# Substitutions in a minibinder against a MutS-like N-terminal domain

The surface this binder covers is a patch of hydrophobic side chains bordered by lysines and polar groups. It belongs to a DNA mismatch repair protein MutS-like N-terminal domain-containing protein from Bacillota. All structures and binding outcomes here are computed, not measured.

Target sequence: MSKLLIQYEELKKKNSKKIYIFKVGIFYNILNEDARLVSKEIGLKLTDLSPELIKCGFPLSALEKYTNLLSEHHIEFEVVSNPASSPQNTSYDNIIKEIQGLDLNNTTCKEAFDILYNIQQKIKNIQ

Starting minibinder: PSDEERRAKYAKRLKEIAASLAENRDELDDDIMDLIDEKVDDFIDNVNEDDLEDEELFHDIAKDILEEALRRA

Backbone model:
Amino acid sequence: MSKLLIQYEELKKKNSKKIYIFKVGIFYNILNEDARLVSKEIGLKLTDLSPELIKCGFPLSALEKYTNLLSEHHIEFEVVSNPASSPQNTSYDNIIKEIQGLDLNNTTCKEAFDILYNIQQKIKNIQ
Amino acid sequence: PSDEERRAKYAKRLKEIAASLAENRDELDDDIMDLIDEKVDDFIDNVNEDDLEDEELFHDIAKDILEEALRRA
């Protein structure tokens, strides 16, 4: 998320007249100011992810449909080739931070087992 | 039908199509089926309702989900 927002802001600095479309998993996502413009012009629903991040998007297979709509509305766009974002990366980063924050000097064997079990369950939910 | 029931119906259809595509390519196993299930459920949770009503997209969506599952297998 934060890496994607940084990439978005860098691209907008280079050319603020384009909207930028990011591939995230099996969706194309449009962020913040671009999302507001696209939502207003062609009706995609905005989703609030945080106070600083809103998005709208569509399935990968709908790209032609939505790029045609953008062109009809005279909206210049660019599909970003190497998006920096990954919800998967954020999920693993949280788990890594949890492991790094452990104080094993003050953890019983039972507590350590329970912590490892919980981490295993979190990883299963990601996969 | 509730929104949850409708989304479950679409999820089932997408899983069936993706599994059929994988089987036709001789690439279906338990690991791939688990990934298909995970990615379909994630897709359904995040897709706009208007795009769910477009039946022309279902086969393409299922194909994209299968390709993503195969890439991560």

Residues belong to the binder unless assigned to the target. Each variant is built on and compared with the working design, the best so far.

## D51E/L57F/D60P

Is D51E/L57F/D60P favourable for binding? No, it is predicted to be unfavourable, and no reliable pose emerges. D51, in helix 3, had paired with target K65, hydrogen-bonded to target Y66 and touched target P59. In helix 4, L57 and D60 lay against target S61. Glutamate may overreach, phenylalanine may crowd, and proline can disrupt a helix.

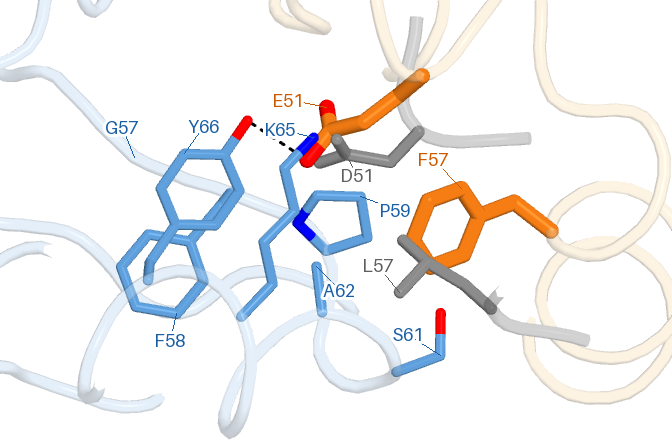
D51E and L57F near target S61, K65 and Y66, with old side chains gray, new ones orange and target residues blue. Only one of the repeated predictions is pictured each time, with dashes for its possible hydrogen bonds; the discussion ignores those that don't recur across predictions.

## E38L/D51I/I61F

Does E38L/D51I/I61F loosen the binder's hold? Yes, the predicted hold is reduced, with the placement left uncertain. Isoleucine can supply neither D51's salt bridge nor its hydrogen bond, and phenylalanine adds bulk where I61 met target P59. E38 had no stable contact to lose.

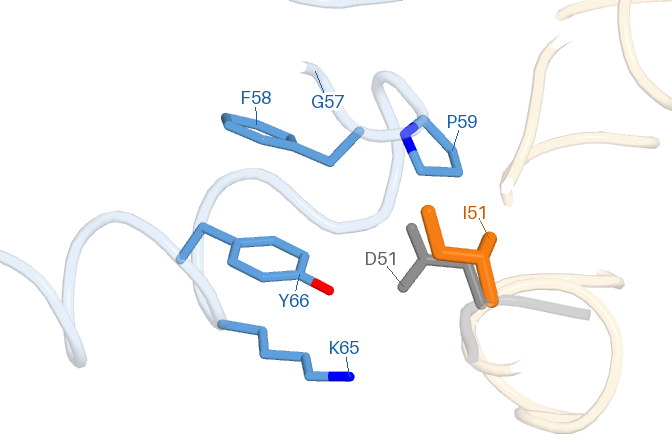
D51I near target P59, K65 and Y66, with the variant laid onto the earlier pose.

## D51E/L57H/D64K/R72L

Which way, if any, does D51E/L57H/D64K/R72L move binding? Downward, the prediction says, again without a dependable pose. Glutamate preserves D51's charge but changes its reach, while histidine brings polarity to L57's contact with target S61 and A62. D64 only grazed the target and R72 made no lasting contact.

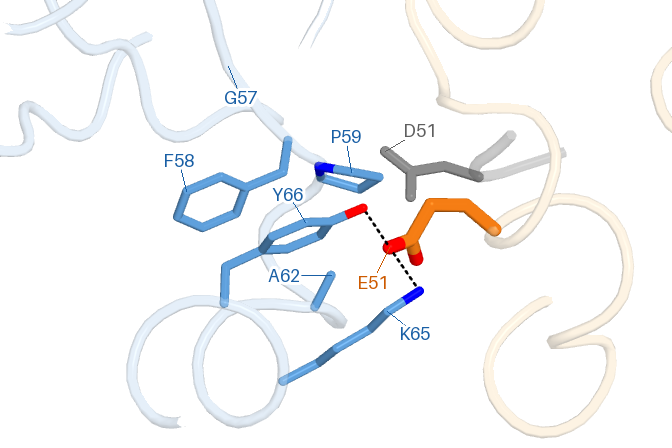
D51E beside target P59, K65 and Y66.

## F43A/V47W/D51M/R72S

Does F43A/V47W/D51M/R72S favour binding? No, it is computed to be unfavourable, and its position is unresolved. F43, in helix 2, covered target I26, F27 and P59, and loop residue V47 shared the latter two. Alanine could leave a gap, tryptophan could overfill the neighbouring space, and methionine discards D51's polar bonds.

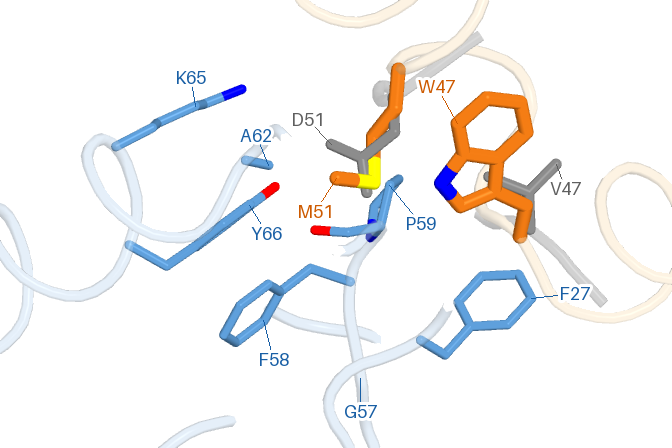
D51M and V47W near target F27, P59 and Y66, with the variant laid onto the earlier pose.

## F43I/D60G

Is the hold reduced by F43I/D60G? No, the predicted hold becomes far firmer, and this becomes the working design. I43 still meets target I26 and F27, while G60 merely brushes target S61. L57 gains a backbone hydrogen bond to target S61, K39 reaches target I26, and D64 settles against target L60. D51 leaves target P59 and I65 leaves target I26. Smaller side chains may let the helices seat better, though neither substitution is tested alone.

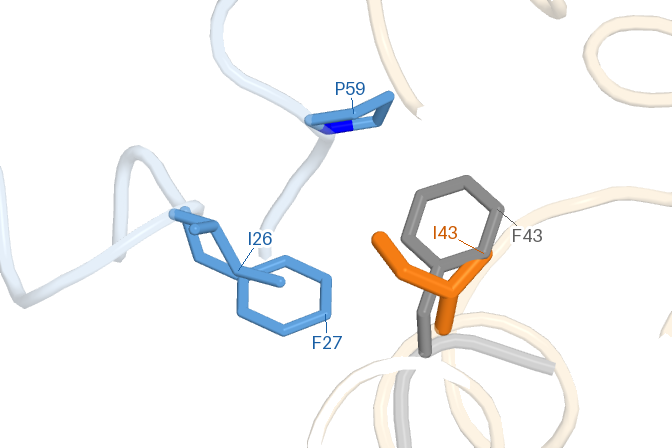
F43I beside target I26, F27 and P59, with the old binder laid onto the new pose.

## I43T/I61F/D64N/E68T

In what direction does I43T/I61F/D64N/E68T shift binding? Sharply downward, as modelled. Threonine, smaller and more polar than isoleucine, only skims target I26 and F27. F61, N64 and T68 retain their helix 4 contacts, but L57 loses both its packing and its hydrogen bond with target S61. Thinner hydrophobic cover and altered seating could both contribute.

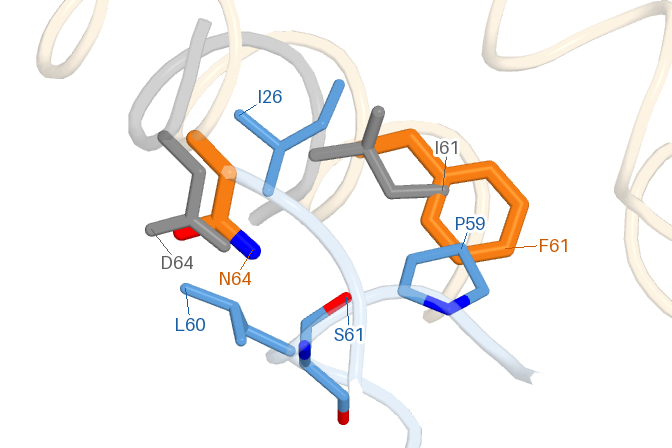
D64N and I61F near target P59, L60 and S61.

## D51V/L57Q

Is D51V/L57Q a favourable change? No, it is predicted to be strongly unfavourable, with no trustworthy pose. Valine removes the carboxylate that engaged target K65 and Y66, and glutamine replaces the nonpolar side chain resting on target S61 and A62. Each plausibly mismatches its surroundings.

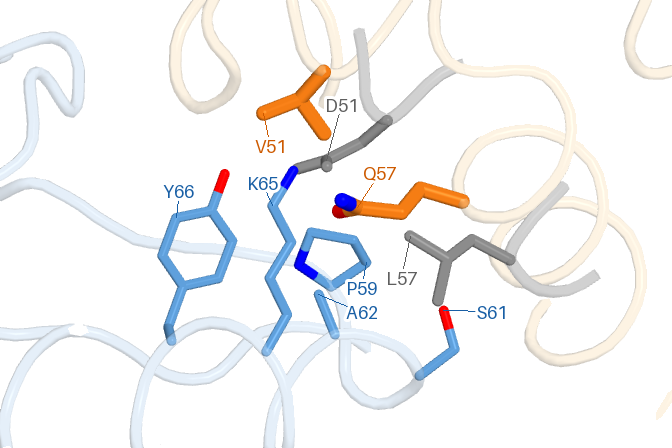
L57Q and D51V near target S61, A62, K65 and Y66.

## K39N/D51E/D64S/E68Y

Does K39N/D51E/D64S/E68Y weaken the hold? Yes, the computed hold is greatly reduced and the pose is uncertain. K39 and E68 had flanked target I26, and D64 had touched target L60. Asparagine and serine offer less reach, while tyrosine adds bulk. D51E again accompanies a loss, hinting that charge alone is insufficient at 51.

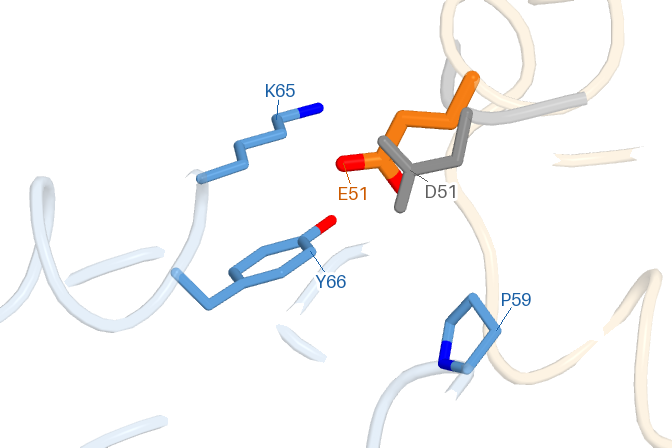
D51E near target K65 and Y66, with the variant laid onto the earlier pose.

## D51Q/E68Y/R71I

Where does D51Q/E68Y/R71I take binding? Predicted binding falls steeply. Q51 keeps the hydrogen bond to target Y66 but, being neutral, loses the salt bridge to target K65. Y68 still meets target I26, and I71 gives up a glancing contact. Helix 2 gains hydrogen bonds to target K45 and T47, yet V47 leaves target F27 and L57's backbone bond disappears. The gains apparently do not compensate.

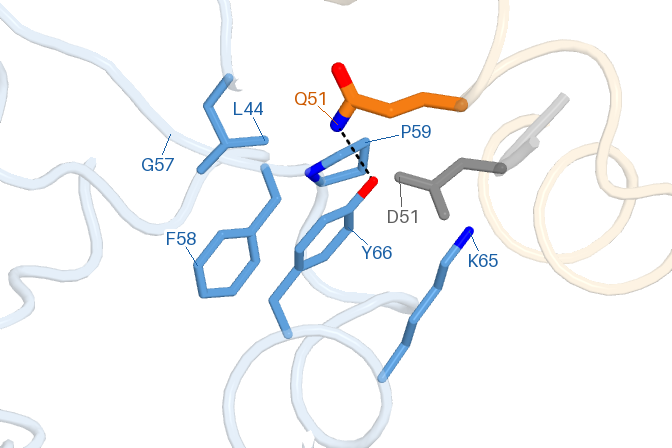
D51Q beside target P59, K65 and Y66.

## N46A/N48G/G60A

Would N46A/N48G/G60A help binding? No, it is predicted to be very unfavourable, and no convincing placement is found. Alanine shortens N46, which lay against target F27. N48 and G60 had only faint contacts, so any harm there might come from a floppier loop at 48 or an added methyl near target S61.

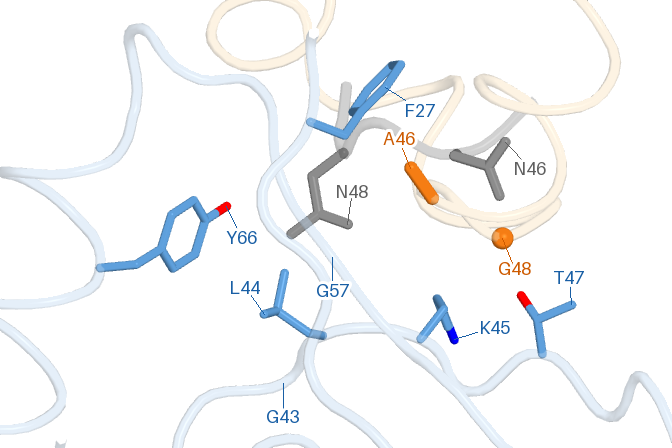
N46A and N48G near target F27, L44 and Y66.

## I43Y/N46D/I61L/D64L

Does I43Y/N46D/I61L/D64L lessen the binder's grip? Yes, the modelled grip is reduced. Y43 and L61 keep their predecessors' partners, D46 adds a salt bridge to target K55, and L64 touches target I26 as well as target L60. However, K39 leaves target I26 and L57 separates from target S61. Restoring a ring at 43 may disturb the seating.

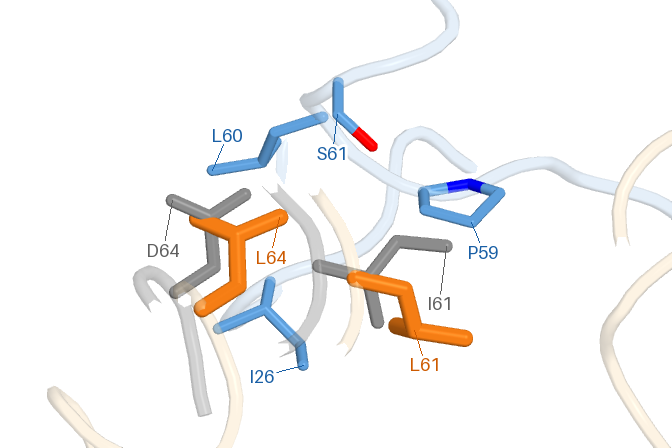
D64L and I61L near target I26, P59 and L60.

## I43R/N46Q

Which way does I43R/N46Q push binding? Far downward, by prediction. R43 still lies on target I26 and F27, but brings charge to a nonpolar patch. Q46 adds a hydrogen bond to target K55 and D64 reaches target I26. Meanwhile K39 and V47 lose their contacts with target I26 and P59 respectively, and L57 loses its backbone bond. Arginine's length and charge are plausible culprits.

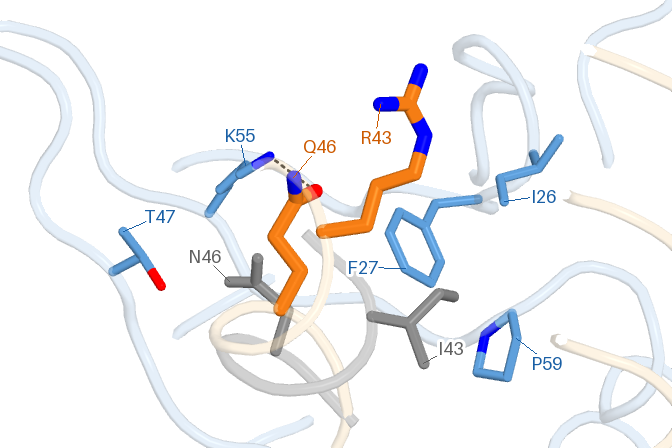
N46Q and I43R near target I26, F27 and K55.

## P1Q/K39L/D41E/D50E

Is P1Q/K39L/D41E/D50E favourable? Yes, it is predicted to be favourable, and all four substitutions enter the working design. L39, in helix 2, offers target I26 a fully nonpolar partner in place of lysine. The longer E50, in helix 3, forms a salt bridge to target K65 that D50 lacked. Q1 and E41 have no steady contact. Either interface change could help.

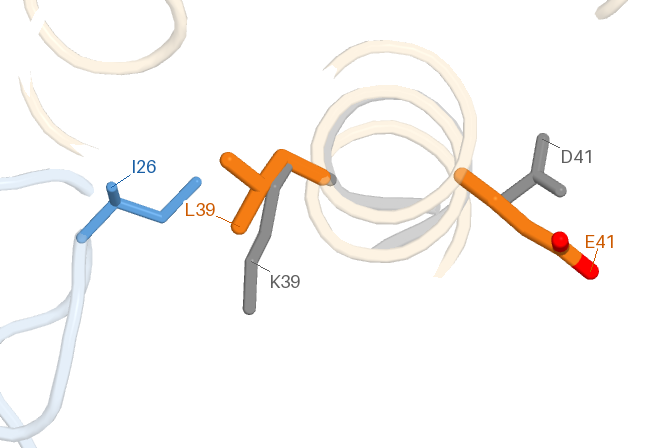
K39L and D41E, shown with target I26.

## D29S/V47T/F58M

Does D29S/V47T/F58M reduce the hold? No, the predicted hold becomes firmer, and the working design takes all three. Threonine preserves valine's branched shape in the loop, staying on target P59 while leaving target F27. Positions 29 and 58 make no stable target contact before or after. The contacts do not explain this gain.

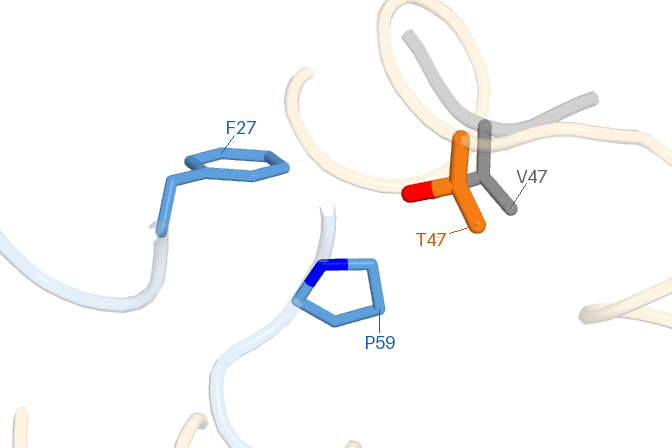
V47T beside target F27 and P59.

## L39V/I43L/E50K

In what direction does L39V/I43L/E50K move binding? Markedly downward in the prediction, with a shifted pose. I43 had covered target I26, F27 and P59, whereas L43 only grazes the proline, suggesting that side-chain shape matters. V39 meets target I26 and F27, but K50 cannot pair with target K65. D45 gains a salt bridge to target K45, while R71 approaches the like-charged target K23, N46 loses a hydrogen bond to target K55, and D51 stops packing against target Y66.

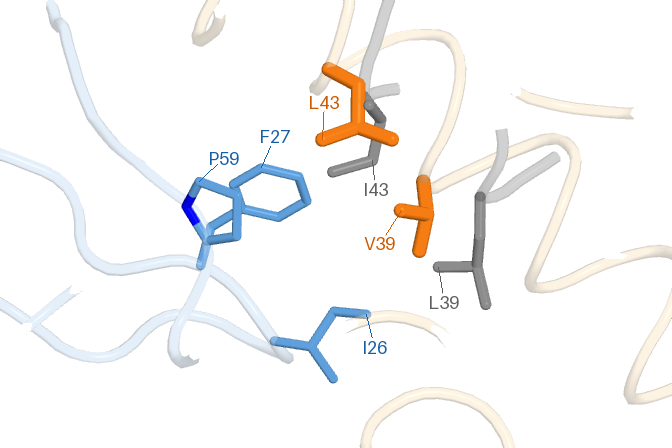
I43L and L39V near target I26, F27 and P59.

## L39V/G60F/I61V/E68I

Does L39V/G60F/I61V/E68I benefit binding? No, it is computed to be highly unfavourable, and the binder shifts. The shorter V39 scarcely reaches target I26, and F60 only brushes target S61 despite its bulk. V61 and I68 keep their partners, but D42 leaves target F27 and D64 leaves target L60. Bulk at 60 may displace helix 4.

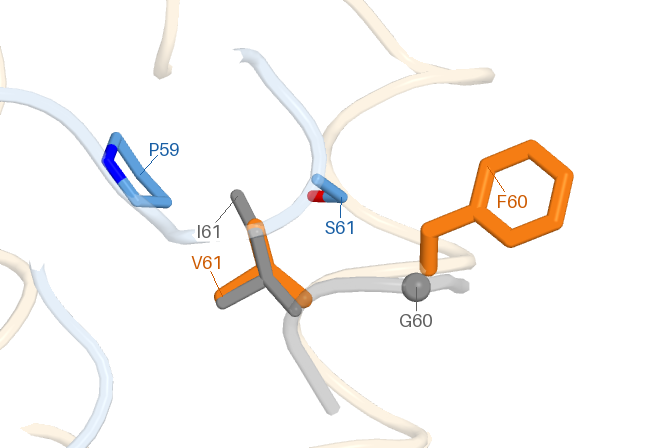
I61V and G60F near target P59 and S61.

## E50M/R71H

Is the hold weakened by E50M/R71H? No, the predicted hold is essentially unaffected, and the working design stays. Methionine gives up E50's salt bridge to target K65, and position 71 has no steady contact either way. That bridge therefore seems dispensable, perhaps because D51 already pairs with the same lysine. This points toward K39L in the earlier gain, without proving it.

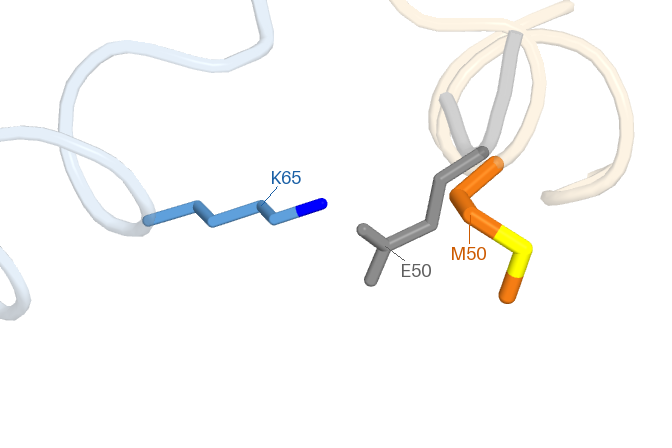
E50M beside target K65.

## What this target wants from a binder

The best design combines F43I/D60G, P1Q/K39L/D41E/D50E and D29S/V47T/F58M. It has a confidently modelled interface and is predicted to bind far better than the start.

Final sequence: QSDEERRAKYAKRLKEIAASLAENRDELSDDIMDLIDELVEDIIDNTNEEDLEDEELMHGIAKDILEEALRRA

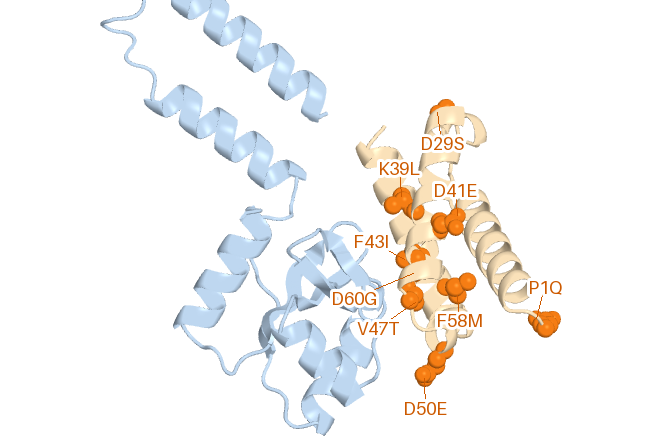
The final complex, with the target pale blue, the binder pale orange and side chains that differ from the start as orange spheres.

The predictions favour aliphatic cover over target I26, F27 and P59: isoleucine at 43, leucine at 39 and isoleucine at 61. D42, N46, T47 and E68 complete that cover. Along helix 4, they favour L57 against target S61 and A62, glycine at 60, and D64 beside target L60. The backbone bond from L57 to target S61 disappears in several weaker-predicted variants.

At the polar edge, they favour aspartate at 51, engaging target K65 and Y66. Every variant replacing it fares worse, even with glutamate. A second acid at 50 appears optional.

Because substitutions always come in groups, the cautions are inferences. The predictions argue against aromatic, polar or charged residues at 43, and even leucine there. They also disfavour shortening 39, enlarging 60, and adding peripheral polar bonds at the expense of the central packing.